A helix that sets hydrophobic side chains among acidic ones, with basic residues close by, asks a binder to cover a greasy surface while accommodating charges of both signs. That is the problem posed by this site on a bacterial RelE-family toxin. All structures and binding effects here are computed, so however plausible they seem, none has been measured.

The target sequence is: MKFVLARTKKFKKSFKKLHLKDKDEAIYIDVVSKLLNGIPLDKKYKDHLLKGNTEQYKECHLKPDLLLIYRLHKNEVQLIDIGSHSELFE

The starting design, a helical minibinder of 64 residues, is: DEELREAREAFERLIERARSSGAPFDRYDFQAEAIQLFPELDEPGRVEALRLLREAWRRFEEEQ

In silico complex, binder last:
């Protein structure tokens, strides 16, 4: 079953503010494409469930300090937010 | 490059859909739709598809 991509309003705002350069944008595209097809992410992306989160949000590291917060729900990959550690958790 | 031709055709359909929708549709909305077309491409193909996406978006902006 193929997933559908969904993005929250918060994600859209955060993503625009990042102004990702081509290299980083390509990483984002590759990772999201794999999620949509249910392909396991490479271990280097450190994909895992966020602790203490009742909504079952997951986190992966597009780069050491560029994090993607997402959730797999129903037939959707839901992109919740994106940013550095400090931007997302402080 | 049948996969790249399919990507270009899919991008053209995305433009048509955006034009007819009337809702705000920026380049990141277009990118999100196009990402759903990439899964059948290998890495070189995804790089080329990204180039085609940018070209298609530029044409869309020119028509607005």
């Amino acid at each position: 079953m193929k997933f559908v991509l969904a993005r929250t309003k918060k994600f859209k705002k955060s993503f625009k503010k990042l102004h990702l350069k081509d290299k980083d944008e390509a990483i984002y595209i590759d990772v999201v494409s794999k999620l949509l097809n249910g392909i396991p992410l490479d271990k280097k992306y450190k994909d895992h469930l966020l602790k203490g989160n009742t909504e079952q949000y997951k986190e992966c590291h597009l780069k050491p300090d560029l994090l993607l917060i997402y959730r797999l729900h129903k037939n959707e990959v839901q992109l919740i937010d994106i940013g550095s550690h400090s931007e997302l958790f402080e | 490059d049948e996969e790249l031709r399919e990507a270009r055709e899919a991008f053209e359909r995305l433009i048509e859909r955006a034009r007819s929708s009337g809702a705000p549709f920026d380049r990141y909305d277009f990118q999100a739709e196009a990402i759903q077309l990439f899964p059948e491409l290998d890495e070189p193909g995804r790089v080329e598809a990204l180039r085609l996406l940018r070209e298609a978006w530029r044409r869309f902006e020119e028509e607005q």

The binder's second helix lies across the site, with its third alongside. Residues belong to the binder unless marked as the target's, and each round mutates the working design, the best so far.

Round 1 changes glutamine 36 to alanine and arginine 46 to glutamine, and the variant is predicted to bind worse. Gln36 hydrogen-bonds with target Lys2 and Leu5, while Arg46 pairs with target Asp30. The variant has no reliable pose, and either loss could be responsible, so the starting design stays.

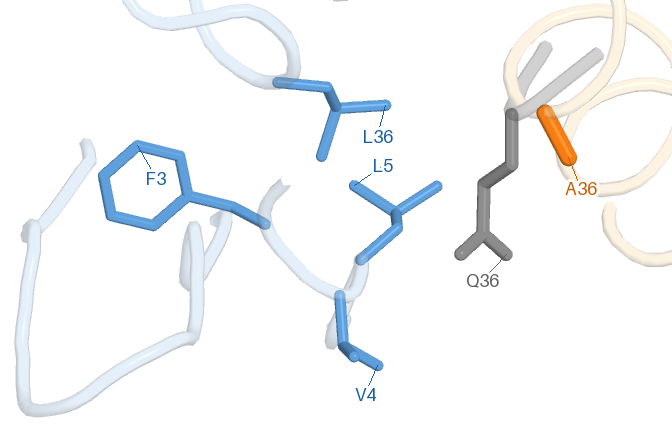
Glutamine 36 (gray) to alanine (orange), with target Phe3, Val4, Leu5 and Leu36 in blue. The close-ups each come from a single predicted structure, whose polar contacts are dashed; the text follows the consensus of the predictions, so the two can differ.

Round 2, glutamate 3 to alanine with leucine 50 to phenylalanine, is predicted to bind better. Position 3 has no lasting contact either way. On the third helix, Leu50 touches only target Ile29, whereas Phe50 also covers target Glu25 and Ala26. The broader ring plausibly outweighs a lost hydrogen bond between Gln36 and target Lys2, though the mutations are not tested separately. Both carry forward.

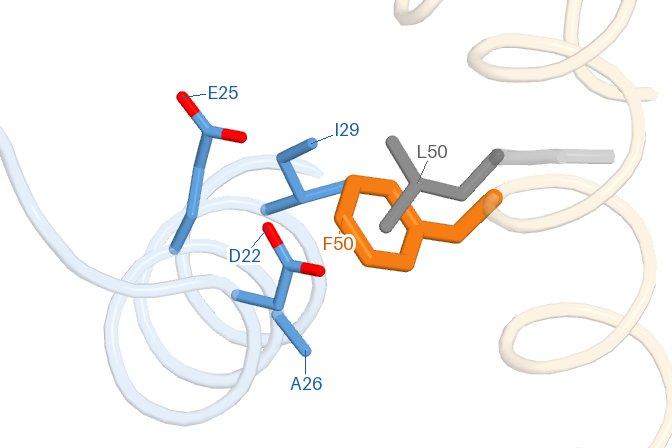
Leucine 50 to phenylalanine, beside target Glu25, Ala26 and Ile29.

In round 3, tyrosine 28 to phenylalanine and proline 39 to leucine give worse predicted binding. Phe28 stays against target Phe15 and Lys16 but loses the hydrogen bond to target Arg7. Leu39 reaches target Lys2, Leu36 and Asn37, while Ile35, Gln36 and Phe38 each surrender some packing. Gains at the edge may come at the centre's expense, and neither mutation is kept.

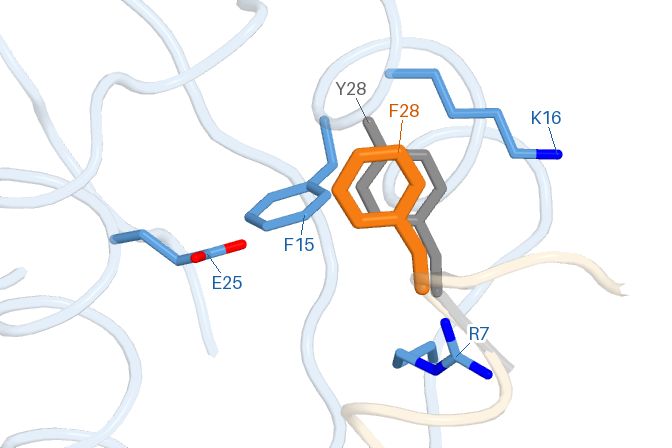
Tyrosine 28 to phenylalanine, near target Arg7, Phe15 and Lys16.

Round 4 takes aspartate 29 to isoleucine and arginine 54 to tryptophan, and is predicted to bind far worse. The original residues form salt bridges with target Arg7 and Asp22, respectively. Hydrophobic replacements cannot answer those charges, which may be why no convincing complex emerges.

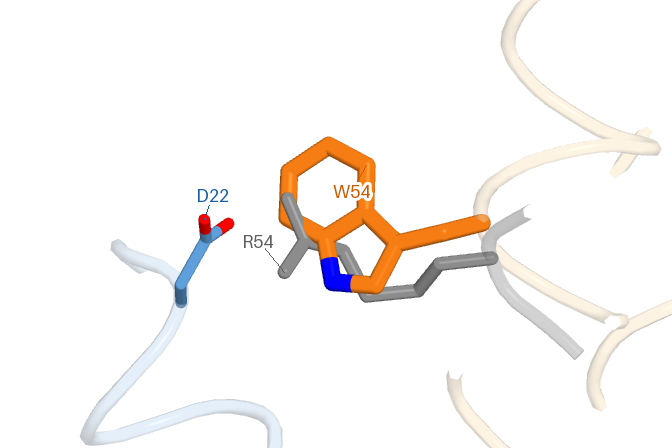
Arginine 54 to tryptophan, overlaid on the earlier pose beside target Asp22.

With isoleucine 35 to glutamine and arginine 46 to aspartate, round 5 is also predicted to bind far worse. Ile35 nestles among target Ile29, Val32 and Ser33, where an amide would be costly to bury, and Asp46 would face a like charge in target Asp30. Both explanations are inferences, since the variant's placement is uncertain.

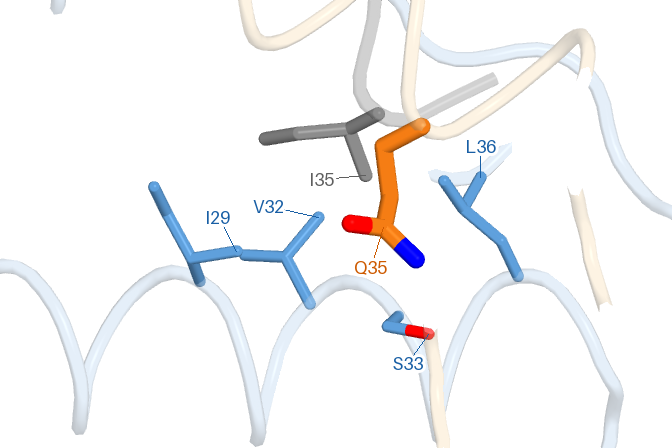
Isoleucine 35 to glutamine, overlaid on the earlier pose near target Ile29, Val32 and Ser33.

Round 6 combines arginine 27 to asparagine with aspartate 29 to tyrosine, and predicted binding is much worse. In the working design Arg27 pairs with target Glu25, and Asp29 with target Arg7. Both charges disappear and a bulky ring arrives, but without a dependable pose these effects cannot be separated.

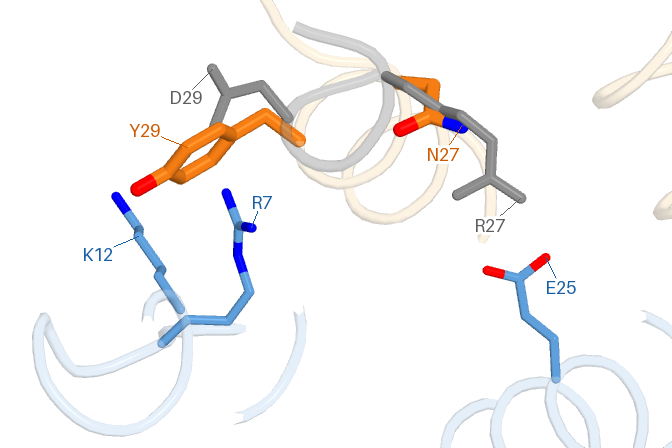
Arginine 27 to asparagine and aspartate 29 to tyrosine, overlaid on the earlier pose near target Arg7, Lys12 and Glu25.

Aspartate 26 to alanine and phenylalanine 50 to tyrosine, in round 7, yield a design predicted to bind far worse. Alanine removes the loop's salt bridge to target Lys16, and tyrosine adds a hydroxyl to a ring resting on the target helix. Either could account for the poorly defined complex.

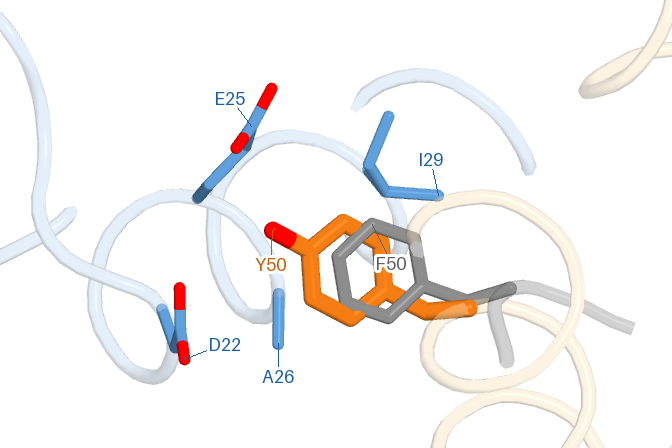
Phenylalanine 50 to tyrosine, beside target Glu25, Ala26 and Ile29.

Round 8 changes aspartate 26 to phenylalanine and arginine 46 to tyrosine, again with far worse predicted binding. The binder finds no clear position. Aromatic rings seem poor substitutes for the charged partners of target Lys16 and Asp30, even though Arg46 sits uncomfortably near the positive target Lys34.

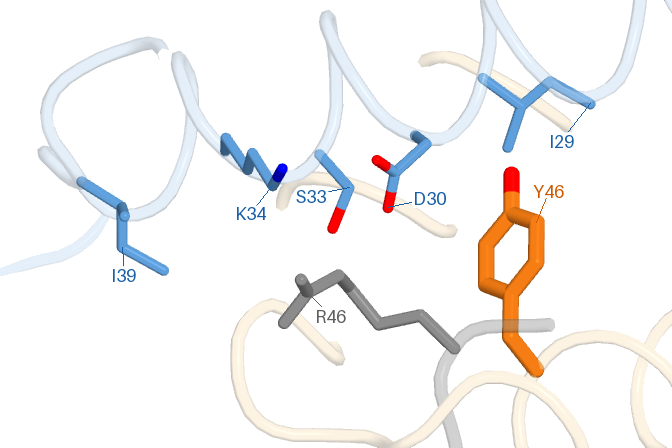
Arginine 46 to tyrosine, overlaid on the earlier pose near target Asp30, Ser33 and Lys34.

For round 9, arginine 27 to asparagine joins glutamine 31 to arginine, and the variant is expected to bind far worse. Gln31 hydrogen-bonds to target Glu25 and lies against target Ile29. A long, charged arginine may not fit this central spot, though Arg27's salt bridge goes too and the resulting pose is unreliable.

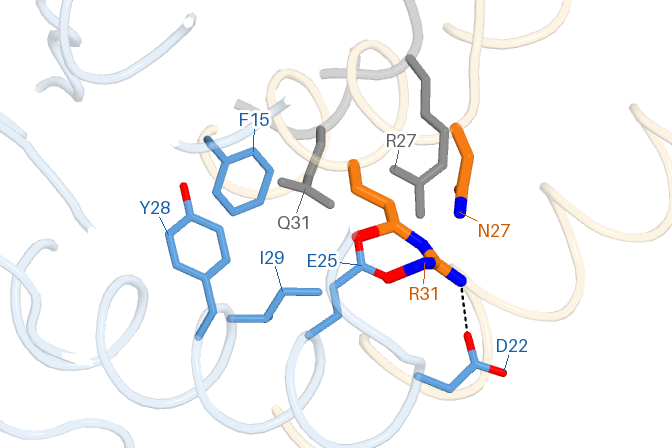
Glutamine 31 to arginine and arginine 27 to asparagine, near target Glu25, Tyr28 and Ile29.

Round 10, arginine 27 to tryptophan with arginine 54 to asparagine, is predicted to bind worse. Trp27 rests on target Glu25 and hydrogen-bonds to it, but the short Asn54 loses target Asp22 and only grazes that glutamate. The neutral contacts apparently do not repay the lost salt bridges.

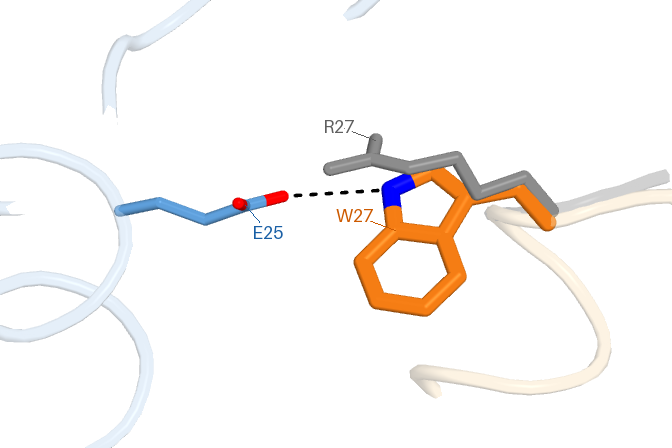
Arginine 27 to tryptophan, beside target Glu25.

In round 11, arginine 27 to glutamate and isoleucine 35 to valine make predicted binding far worse. The first reverses the charge facing target Glu25, and the second trims a carbon from the contact with target Ile29 and Val32. An underfilled patch is one possible cause, but there is no trustworthy pose to check.

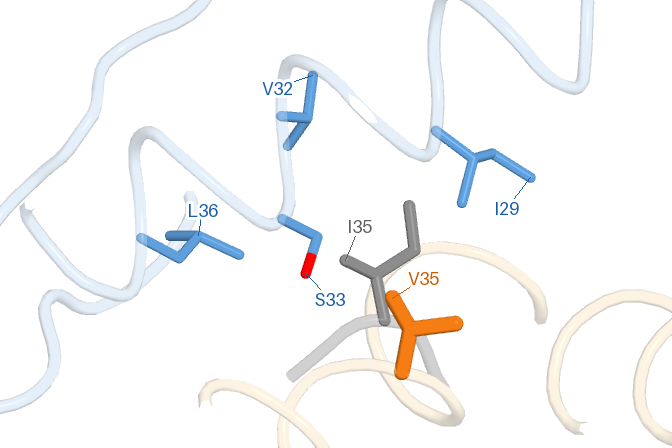
Isoleucine 35 to valine, overlaid on the earlier pose near target Ile29, Val32 and Leu36.

Round 12 introduces aspartate 26 to tryptophan and glutamine 36 to phenylalanine, and is predicted to bind far worse. Tryptophan cannot form the salt bridge with target Lys16, nor can a phenyl ring hydrogen-bond to the backbone of target Leu5. No clear complex results, and the round 2 design still stands.

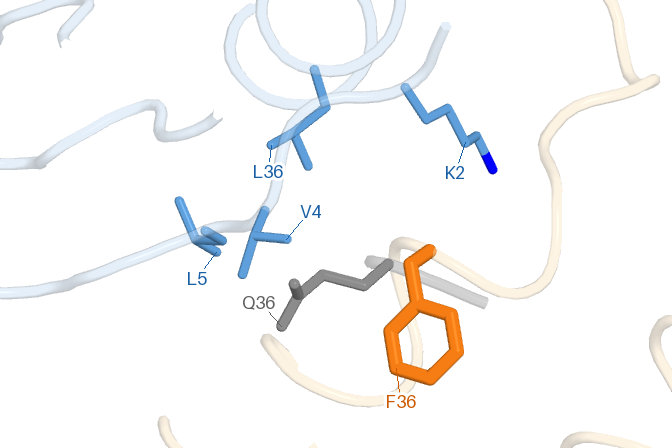
Glutamine 36 to phenylalanine, overlaid on the earlier pose near target Lys2, Val4 and Leu5.

Round 13 pairs tyrosine 28 to phenylalanine with leucine 53 to tyrosine, and is predicted to bind far better. Leu53 makes no persistent contact, whereas Tyr53 lies against target Glu25 and Ile29 and hydrogen-bonds to the glutamate. A ring with a polar tip suits this boundary between grease and charge. Gln31 shifts its packing to target Phe15 and Tyr28, while the bonds from positions 28 and 29 to target Arg7 lapse. Since Phe28 also appears in the unsuccessful round 3, Tyr53 is the likelier contributor, although neither is isolated. Both enter the working design.

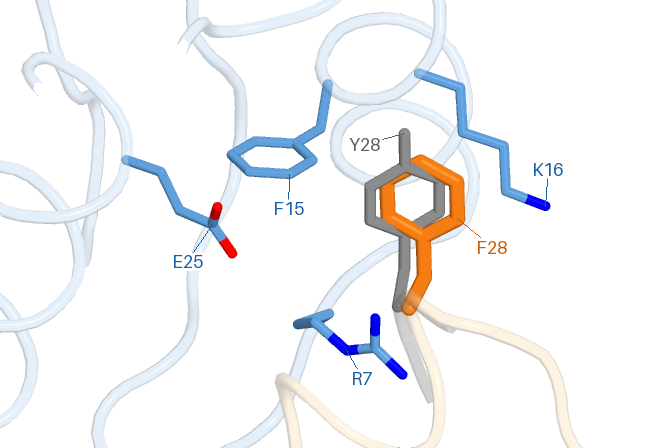
Tyrosine 28 to phenylalanine, with target Arg7, Phe15, Lys16 and Glu25.

Isoleucine 35 to leucine and arginine 54 to proline leave round 14 with far worse predicted binding. Leucine alters the shape presented to target Tyr28, Ile29 and Val32. Proline removes salt bridges to target Asp22 and Glu25 and probably distorts the third helix, though the pose is too uncertain to tell.

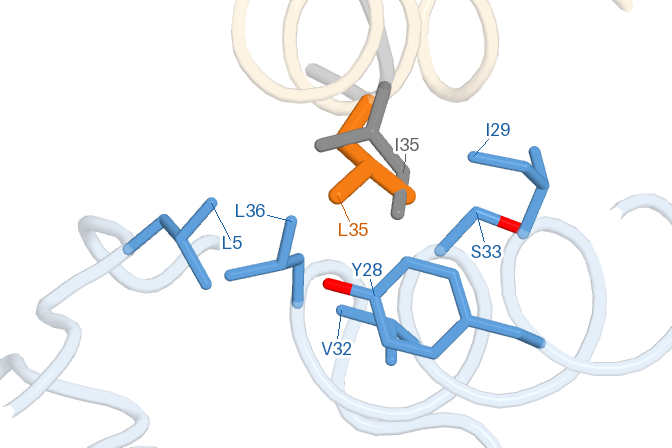
Isoleucine 35 to leucine, among target Tyr28, Ile29 and Val32.

Round 15 changes alanine 32 to leucine and arginine 46 to methionine, and the design is predicted to bind much worse. Ala32 touches target Arg7, and Arg46 pairs with target Asp30. Offering both charges a sizeable nonpolar neighbour may explain why the binder fails to settle.

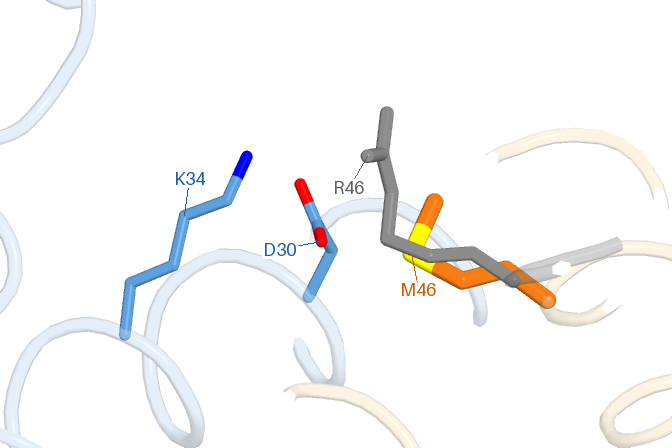
Arginine 46 to methionine, beside target Asp30 and Lys34.

In round 16, phenylalanine 28 to tyrosine and tyrosine 53 to methionine give far worse predicted binding. Met53 only brushes target Ile29 and offers target Glu25 no hydrogen bond. Asp29 regains its salt bridge to target Arg7 without rescuing the variant, which supports the value of Phe28 and Tyr53 together. That pair stays.

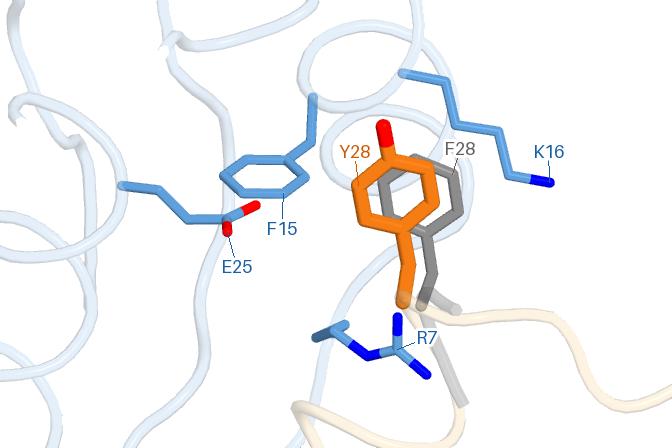
Phenylalanine 28 to tyrosine, near target Arg7, Phe15 and Lys16.

Round 17, arginine 27 to glutamate with alanine 32 to glutamate, is predicted to bind better. Where alanine merely touches target Arg7, Glu32 forms a salt bridge, and Phe28 and Gln31 now engage that arginine too. This plausibly outweighs placing Glu27 near the like-charged target Glu25 and losing the bridges from Arg46 and Arg54 to target Asp30 and Asp22. Both mutations are kept. Tolerance of Glu27 here also casts suspicion on Val35 in round 11.

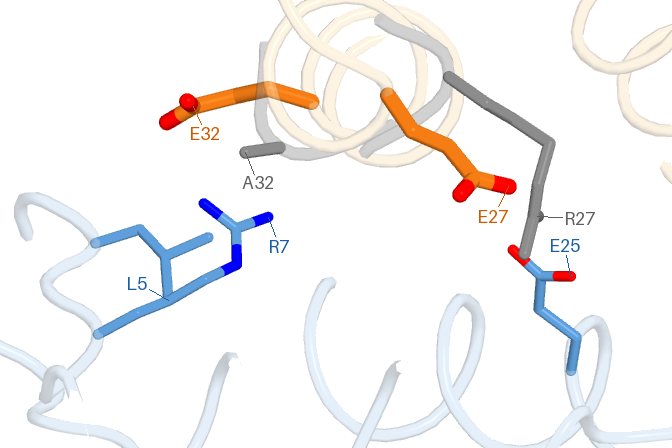
Alanine 32 to glutamate and arginine 27 to glutamate, with target Leu5, Arg7 and Glu25.

With glutamate 32 to alanine and tyrosine 53 to alanine, round 18 is predicted to bind far worse. Methyl groups can replace neither the salt bridge to target Arg7 nor the ring over target Glu25 and Ile29, and no credible pose remains.

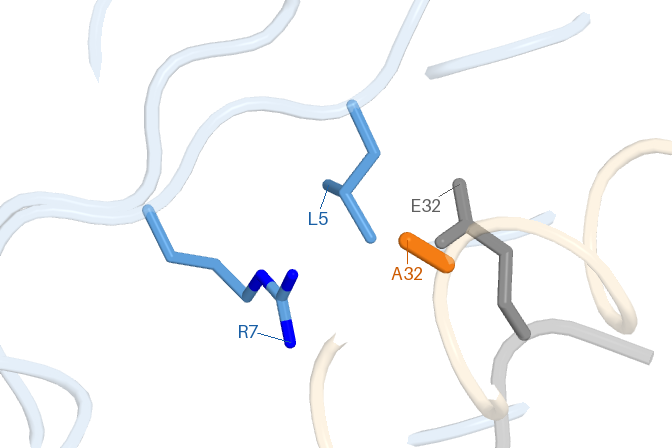
Glutamate 32 to alanine, beside target Leu5 and Arg7.

Round 19 takes glutamine 31 to tyrosine and isoleucine 35 to glutamate, and predicted binding is far worse. Gln31 by now hydrogen-bonds to target Arg7, Glu25 and Tyr28, a network tyrosine is unlikely to reproduce. Glu35 would press a charge against target Ile29 and Val32. The variant cannot be placed reliably and is dropped.

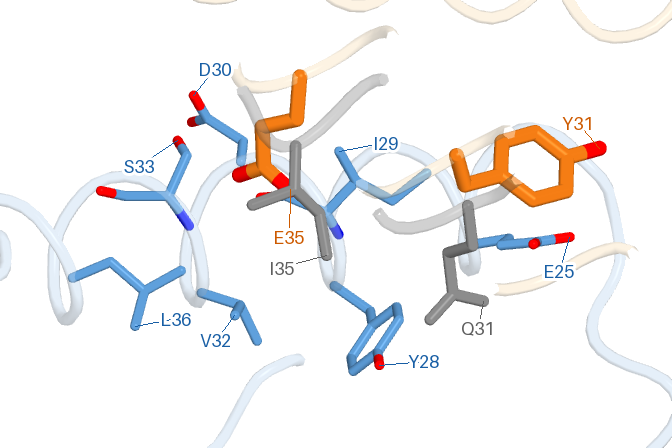
Glutamine 31 to tyrosine and isoleucine 35 to glutamate, overlaid on the earlier pose near target Glu25, Tyr28, Ile29 and Val32.

The best design overall comes from round 17 and is predicted to bind far better than the start, with a well-defined interface. It carries the new residues Ala3, Glu27, Phe28, Glu32, Phe50 and Tyr53.

Its sequence is: DEALREAREAFERLIERARSSGAPFDEFDFQEEAIQLFPELDEPGRVEAFRLYREAWRRFEEEQ

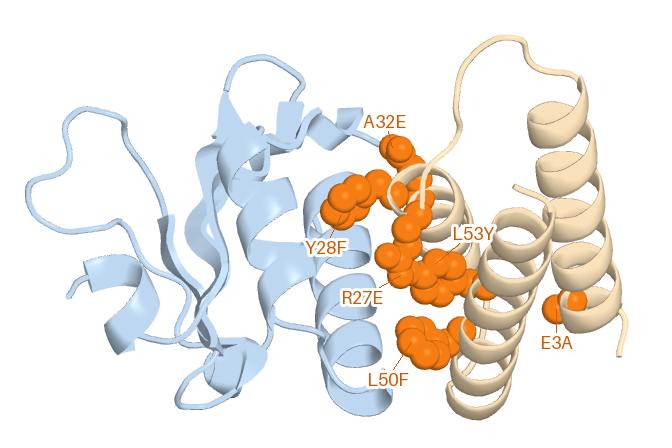
The final complex, with the target pale blue, the binder pale orange and side chains that differ from the start as orange spheres.

The predictions favor a binder that surrounds target Ile29 with close-fitting nonpolar surface: isoleucine at 35, phenylalanines at 38 and 50, and a tyrosine at 53 that also hydrogen-bonds to target Glu25. Toward the basic side, they favor phenylalanine at 28 against target Phe15 and Lys16, and an acid at 32 for target Arg7. Between these regions, glutamine at 31 can both donate and accept hydrogen bonds, while arginine at 54 gives target Glu25 a countercharge.

Because the mutations come in pairs, the warnings are less specific. The predictions disfavor variants that shrink, reshape or polarize position 35, enlarge 31, remove the ring at 53 or put proline in the third helix. Every variant replacing Asp26, Asp29, Arg46 or Arg54 also fares worse, so trading the charged rim for hydrophobic bulk looks unpromising on this target.